Interviewer: The target is a DUF4468 domain-containing protein from Imperialibacter, with this sequence: MKNRALLFCIFSLGSQVSWSQNAEKLNEKIEDWYFGTIVMTSGDVIECDFAYNPLTIEGLLQFSYEGVNYTAGPSKISSFGFFDEERGTYRKFQSFPVYSEVTEMTNEIFMEILHETQFISLVGRKTTGLKPGYGFNANAVITQKNVIKGYERYFIDMATARLHEMTKKEFFKLTSDKKPEIKSFMKEEHVQLNESADFIKLMEYYASLK

The starting minibinder is: SNELVVYVLVPAKTLDERDAKLAHLVDVSGESVRIDDYWRSPDGTIQVLVRLVVESQDTVDAIRAAGFDVVAVRKL

Designer: Every structure and binding outcome here is computed, and none is measured.

Interviewer: Would the binder bind better or worse after Y38F?

Designer: Neither, it is predicted to be similar. On binder strand 2, tyrosine hydrogen-bonds to the backbone of target L55. Phenylalanine loses that bond but rests against target L55 and E58, so the hydroxyl seems dispensable. The starting design stays.

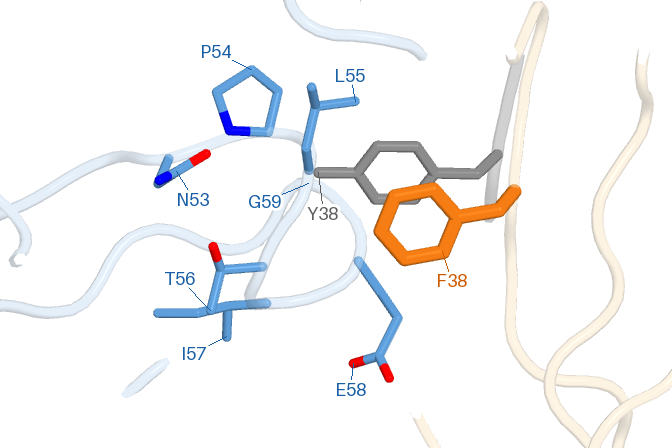
Y38F near target L55 and E58, with the old side chain gray, the new one orange and target residues blue. The close-ups each come from a single predicted structure, whose polar contacts are dashed; the description keeps to bonds found in a majority of the models.

Interviewer: Is the R34W variant expected to keep, gain or lose binding?

Designer: It is expected to gain. Arginine on strand 2 forms a salt bridge with target E152. Tryptophan instead lies across target T127, T128, G129, I148, K149 and G150, where the glycines probably leave room for a flat ring. Binder R51 also takes over the bridge to E152. This becomes the best design so far.

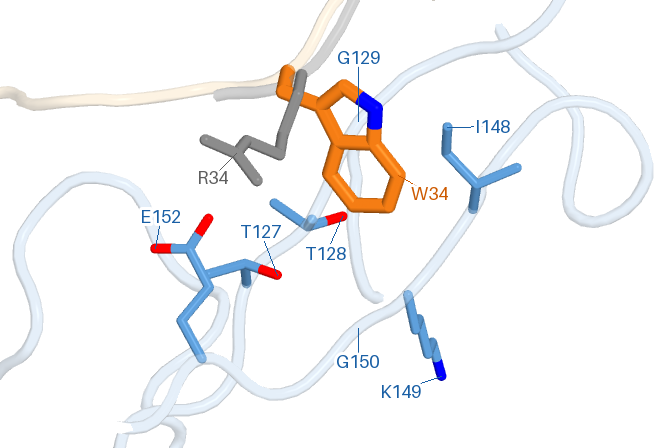
R34W beside target G129, I148, G150 and E152.

Interviewer: Does W34H with I35Y weaken the interaction?

Designer: Yes, it is predicted to be far weaker. Previously, the tryptophan covers its patch while its strand 2 neighbor I35 pairs backbones with target T128. The variant cannot be placed reliably, so its contacts are unknown and neither swap can be blamed alone. Both are dropped.

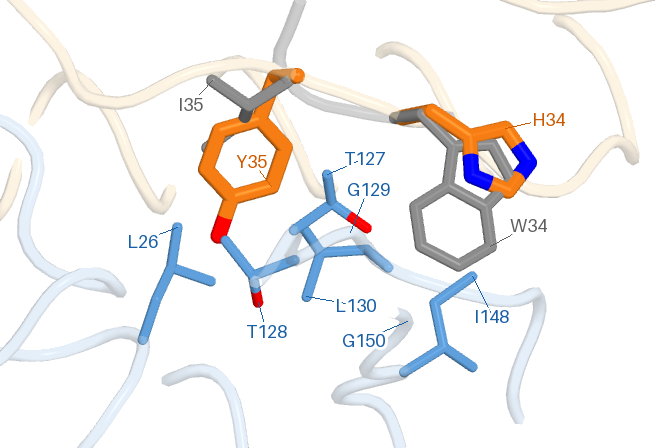
W34H and I35Y laid onto the earlier pose, near target T128, G129 and L130.

Interviewer: Would binding be better or worse after E31R and R74E?

Designer: Far worse, by prediction. Binder E31, in a loop, only grazes target L130 and P132, and R74, on strand 4, grazes target V102. With both charges reversed, no dependable binding arrangement emerges. Those faint contacts don't explain the loss, and neither swap is kept.

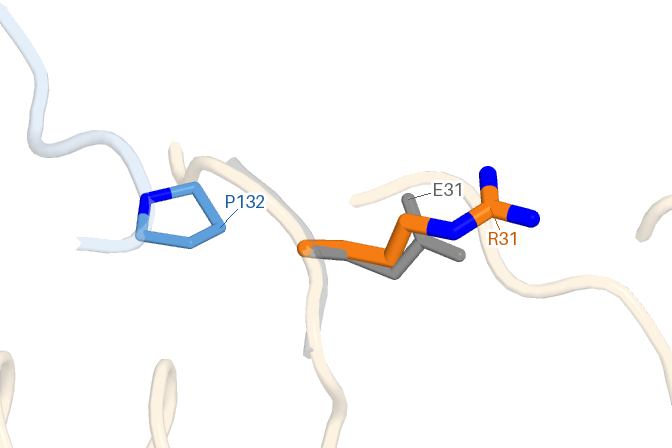
E31R laid onto the earlier pose, beside target P132.

Interviewer: Should R40K keep, gain or lose binding?

Designer: It is expected to keep it. Arginine on strand 2 forms a salt bridge with target E58, whereas lysine just brushes target I57. That bridge appears to matter little here. R40 stays.

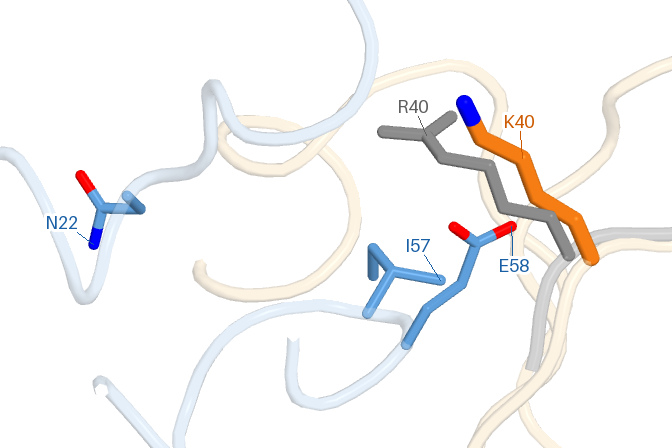
R40K near target I57 and E58.

Interviewer: Do D19Y and H24V weaken the interaction?

Designer: No, the modelled interaction is essentially unaffected. Both sit on helix 1. Binder D19 touches target I142, and tyrosine also reaches target L26 and L130. Position 24 makes no lasting contact either way. Other contacts shift around target T56 to E58, and with no clear gain, neither swap is retained.

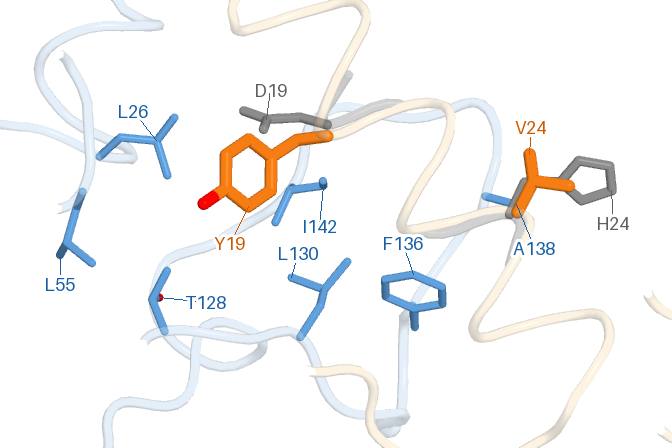
D19Y and H24V with target L26, L130, A138 and I142.

Interviewer: Would the binder do better or worse with L22F?

Designer: Worse, according to the prediction. Leucine on helix 1 skims target L26 and L130. Phenylalanine settles against L130, but binder L15 loses contact with target I57. The larger side chain may nudge the helix out of place. Leucine stays.

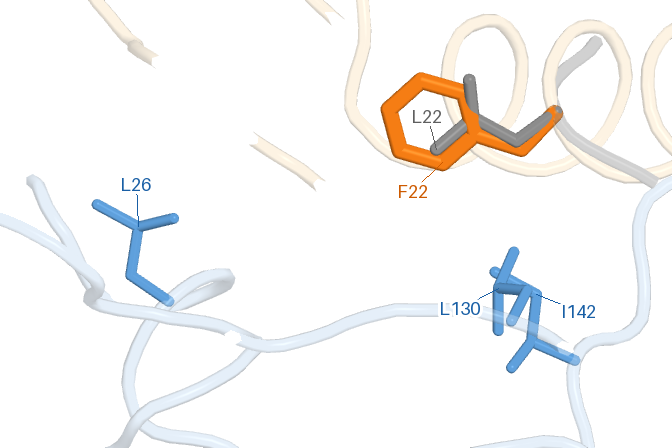
L22F near target L26, L130 and I142.

Interviewer: Is a variant with V33I and V71K expected to keep, gain or lose binding?

Designer: A gain is predicted. On strand 2, isoleucine preserves the backbone hydrogen bond with target L130 and adds packing against it. On strand 4, lysine lies against target V102, which valine hardly reaches. Binder L15 gains target N22, while binder I46 and L49 lose target I57 and V102, respectively. Longer side chains may fill gaps, though neither swap earns separate credit. Both enter the best design so far.

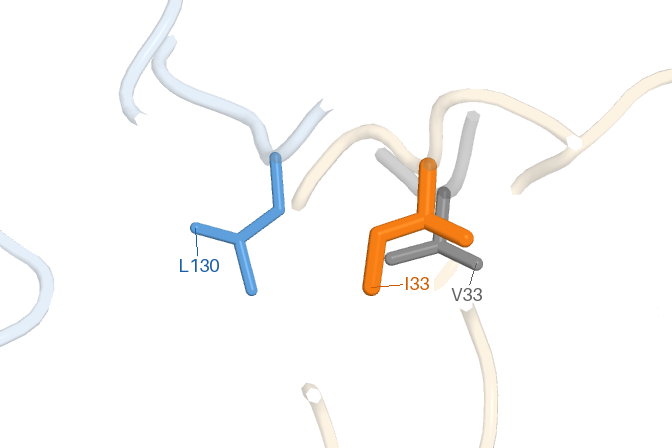
V33I beside target L130.

Interviewer: Does A23V weaken the interaction?

Designer: No, predicted binding hardly changes. Alanine on helix 1 already meets target F136 and A140. Valine adds target I142 without evident benefit, so alanine stays.

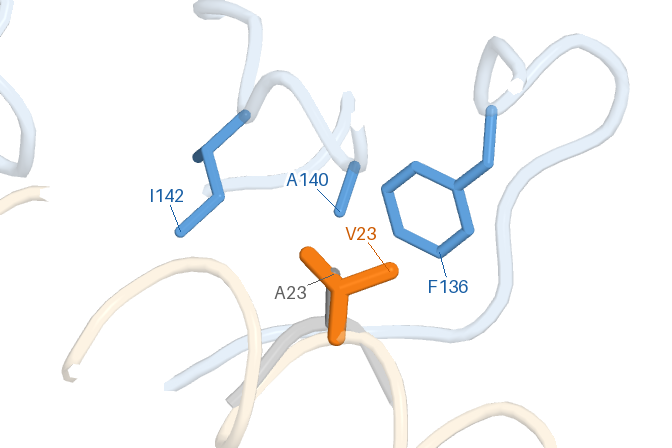
A23V with target F136, A140 and I142.

Interviewer: Would binding be better or worse after L22W and D27T?

Designer: Worse, as modelled. On helix 1, tryptophan presses on target L130 and I142, where leucine makes little contact. Threonine keeps aspartate's contact with target N137 and adds a hydrogen bond to its backbone. Among other shifts, binder V26 loses target L130. As with L22F, bulk may be the trouble, though D27T could contribute. Both are discarded.

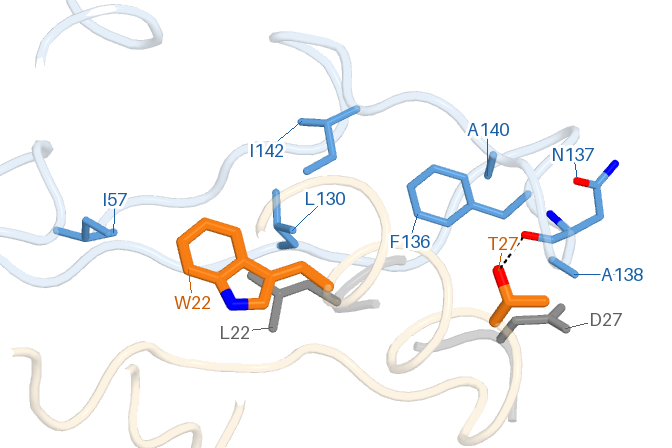
L22W and D27T near target L130, N137 and I142.

Interviewer: Should Y38W keep, gain or lose binding?

Designer: It is expected to keep it. The strand 2 tyrosine now rests on target I57. Tryptophan touches target I57 and E58 and hydrogen-bonds to their backbones. Losses elsewhere, including binder D16's salt bridge to target K25, may offset that. The swap is not adopted.

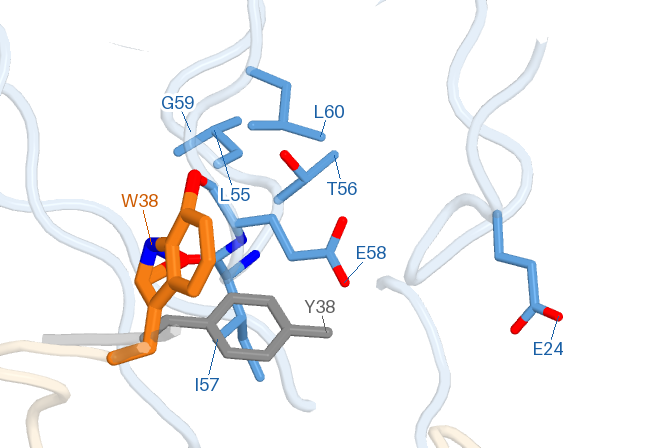
Y38W beside target L55, I57 and E58.

Interviewer: Do W34L and L49T weaken the interaction?

Designer: Yes, the computed interaction weakens. Leucine scarcely reaches the patch that tryptophan covers, and threonine on strand 3 loosens the contact with target T103. The bridge from binder D16 to target K25 also goes. Smaller side chains probably leave gaps, but their effects can't be separated. W34 and L49 stay.

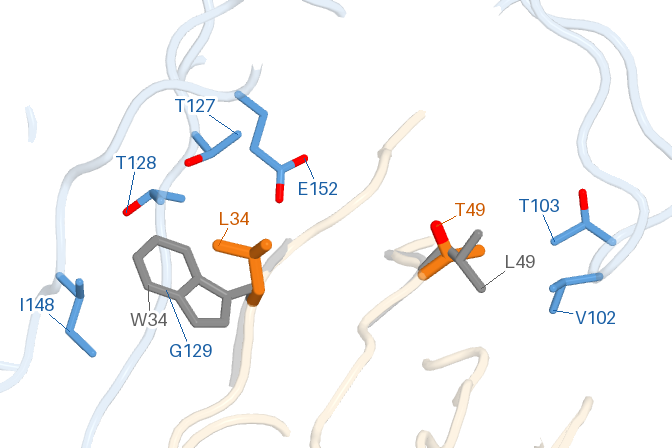
W34L and L49T with target T103, T128, G129 and I148.

Interviewer: Would the binder bind better or worse after Y38Q?

Designer: Better, by prediction. Glutamine keeps tyrosine's contact with target I57, hydrogen-bonds to the backbone of target L55 and pairs its own backbone with target E58. Binder I46 also regains I57. A slim, flexible side chain may suit this loop, since tryptophan also makes hydrogen bonds here without a gain. This is now the best design so far.

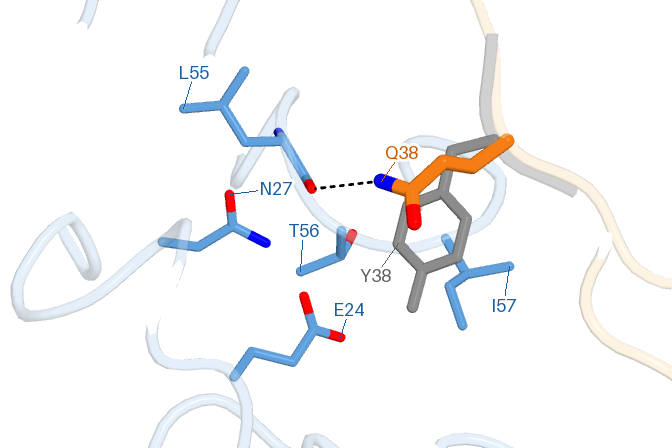
Y38Q near target L55, T56 and I57.

Interviewer: On this background, is A23V expected to keep, gain or lose binding?

Designer: It is again predicted to keep it. Valine adds target I142 to alanine's contacts with F136 and A140, but the smaller side chain seems sufficient and remains.

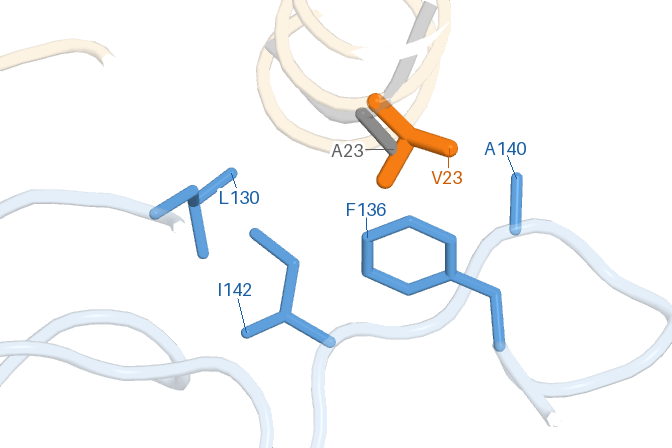
A23V near target L130, F136, A140 and I142.

Interviewer: Do V5R and R51K weaken the interaction?

Designer: No, the modelled interaction tightens. On strand 1, valine has no stable partner, whereas arginine forms a salt bridge with target E165. On strand 3, lysine preserves arginine's bridge to target E152, and binder D36 gains one to target R125. The added charge pairing plausibly helps, though neither swap is isolated. Both are carried forward.

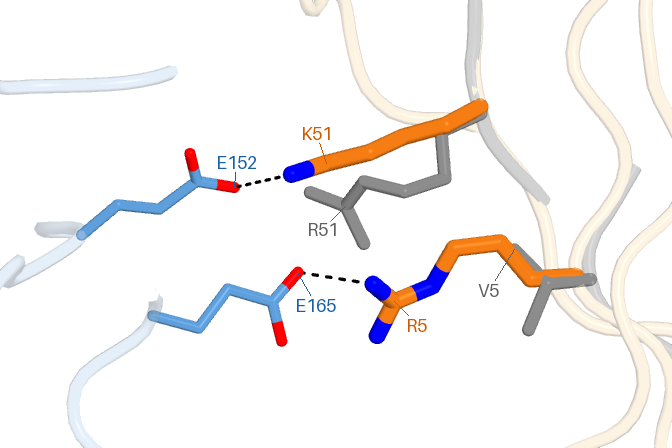
V5R and R51K with target E165 and E152.

Interviewer: Would binding be better or worse with S32D?

Designer: Neither, it is expected to be similar. This loop serine touches target K131. Aspartate adds target I148 but forms no salt bridge with the lysine. Serine stays.

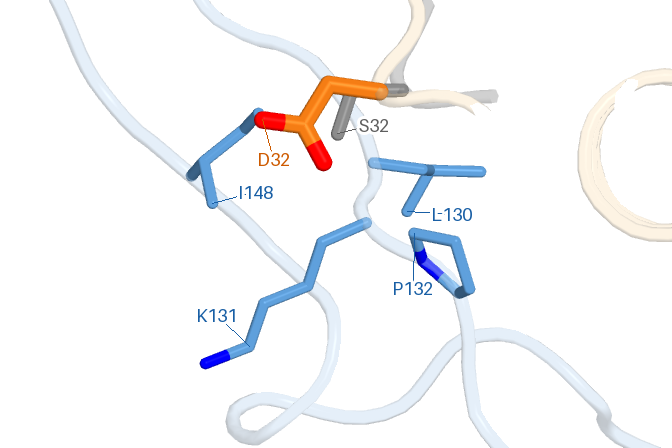
S32D beside target K131 and I148.

Interviewer: Which design ranks best overall?

Designer: The one carrying V5R, V33I, R34W, Y38Q, R51K and V71K, predicted to bind far better than the start: SNELRVYVLVPAKTLDERDAKLAHLVDVSGESIWIDDQWRSPDGTIQVLVKLVVESQDTVDAIRAAGFDVKAVRKL

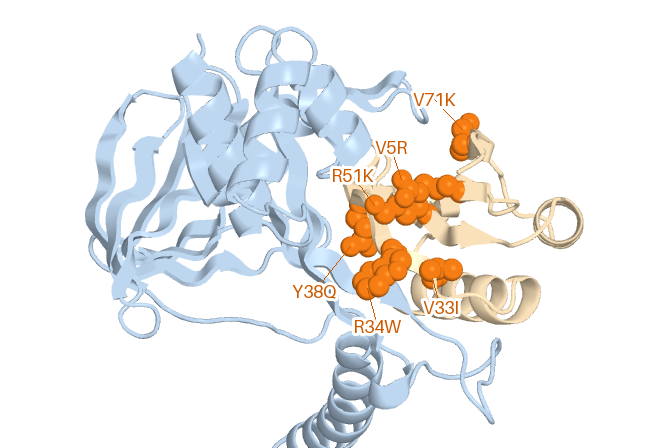
The whole final complex, with the target pale blue, the binder pale orange and side chains that differ from the start as orange spheres.

Interviewer: What does this target want from a binder?

Designer: The predictions favor an interface built on binder strand 2, with I33 and I35 pairing backbones with target L130 and T128, and a broad tryptophan at 34. They prefer glutamine to aromatics at 38, although its hydrogen bonds don't persist in the final model.

Around that strand, they favor positive side chains at binder 5 and 51 facing target E165 and E152, aspartate at 36 facing target R125, and enough reach at 49 and 71 to meet target T103 and V102. Extra bulk at binder 19 or 23 shows no benefit, and aromatics at 22 are disfavored. On the evidence of paired swaps only, the predictions also argue against shrinking 34 and 49, combining histidine at 34 with tyrosine at 35, and reversing the charges at 31 and 74.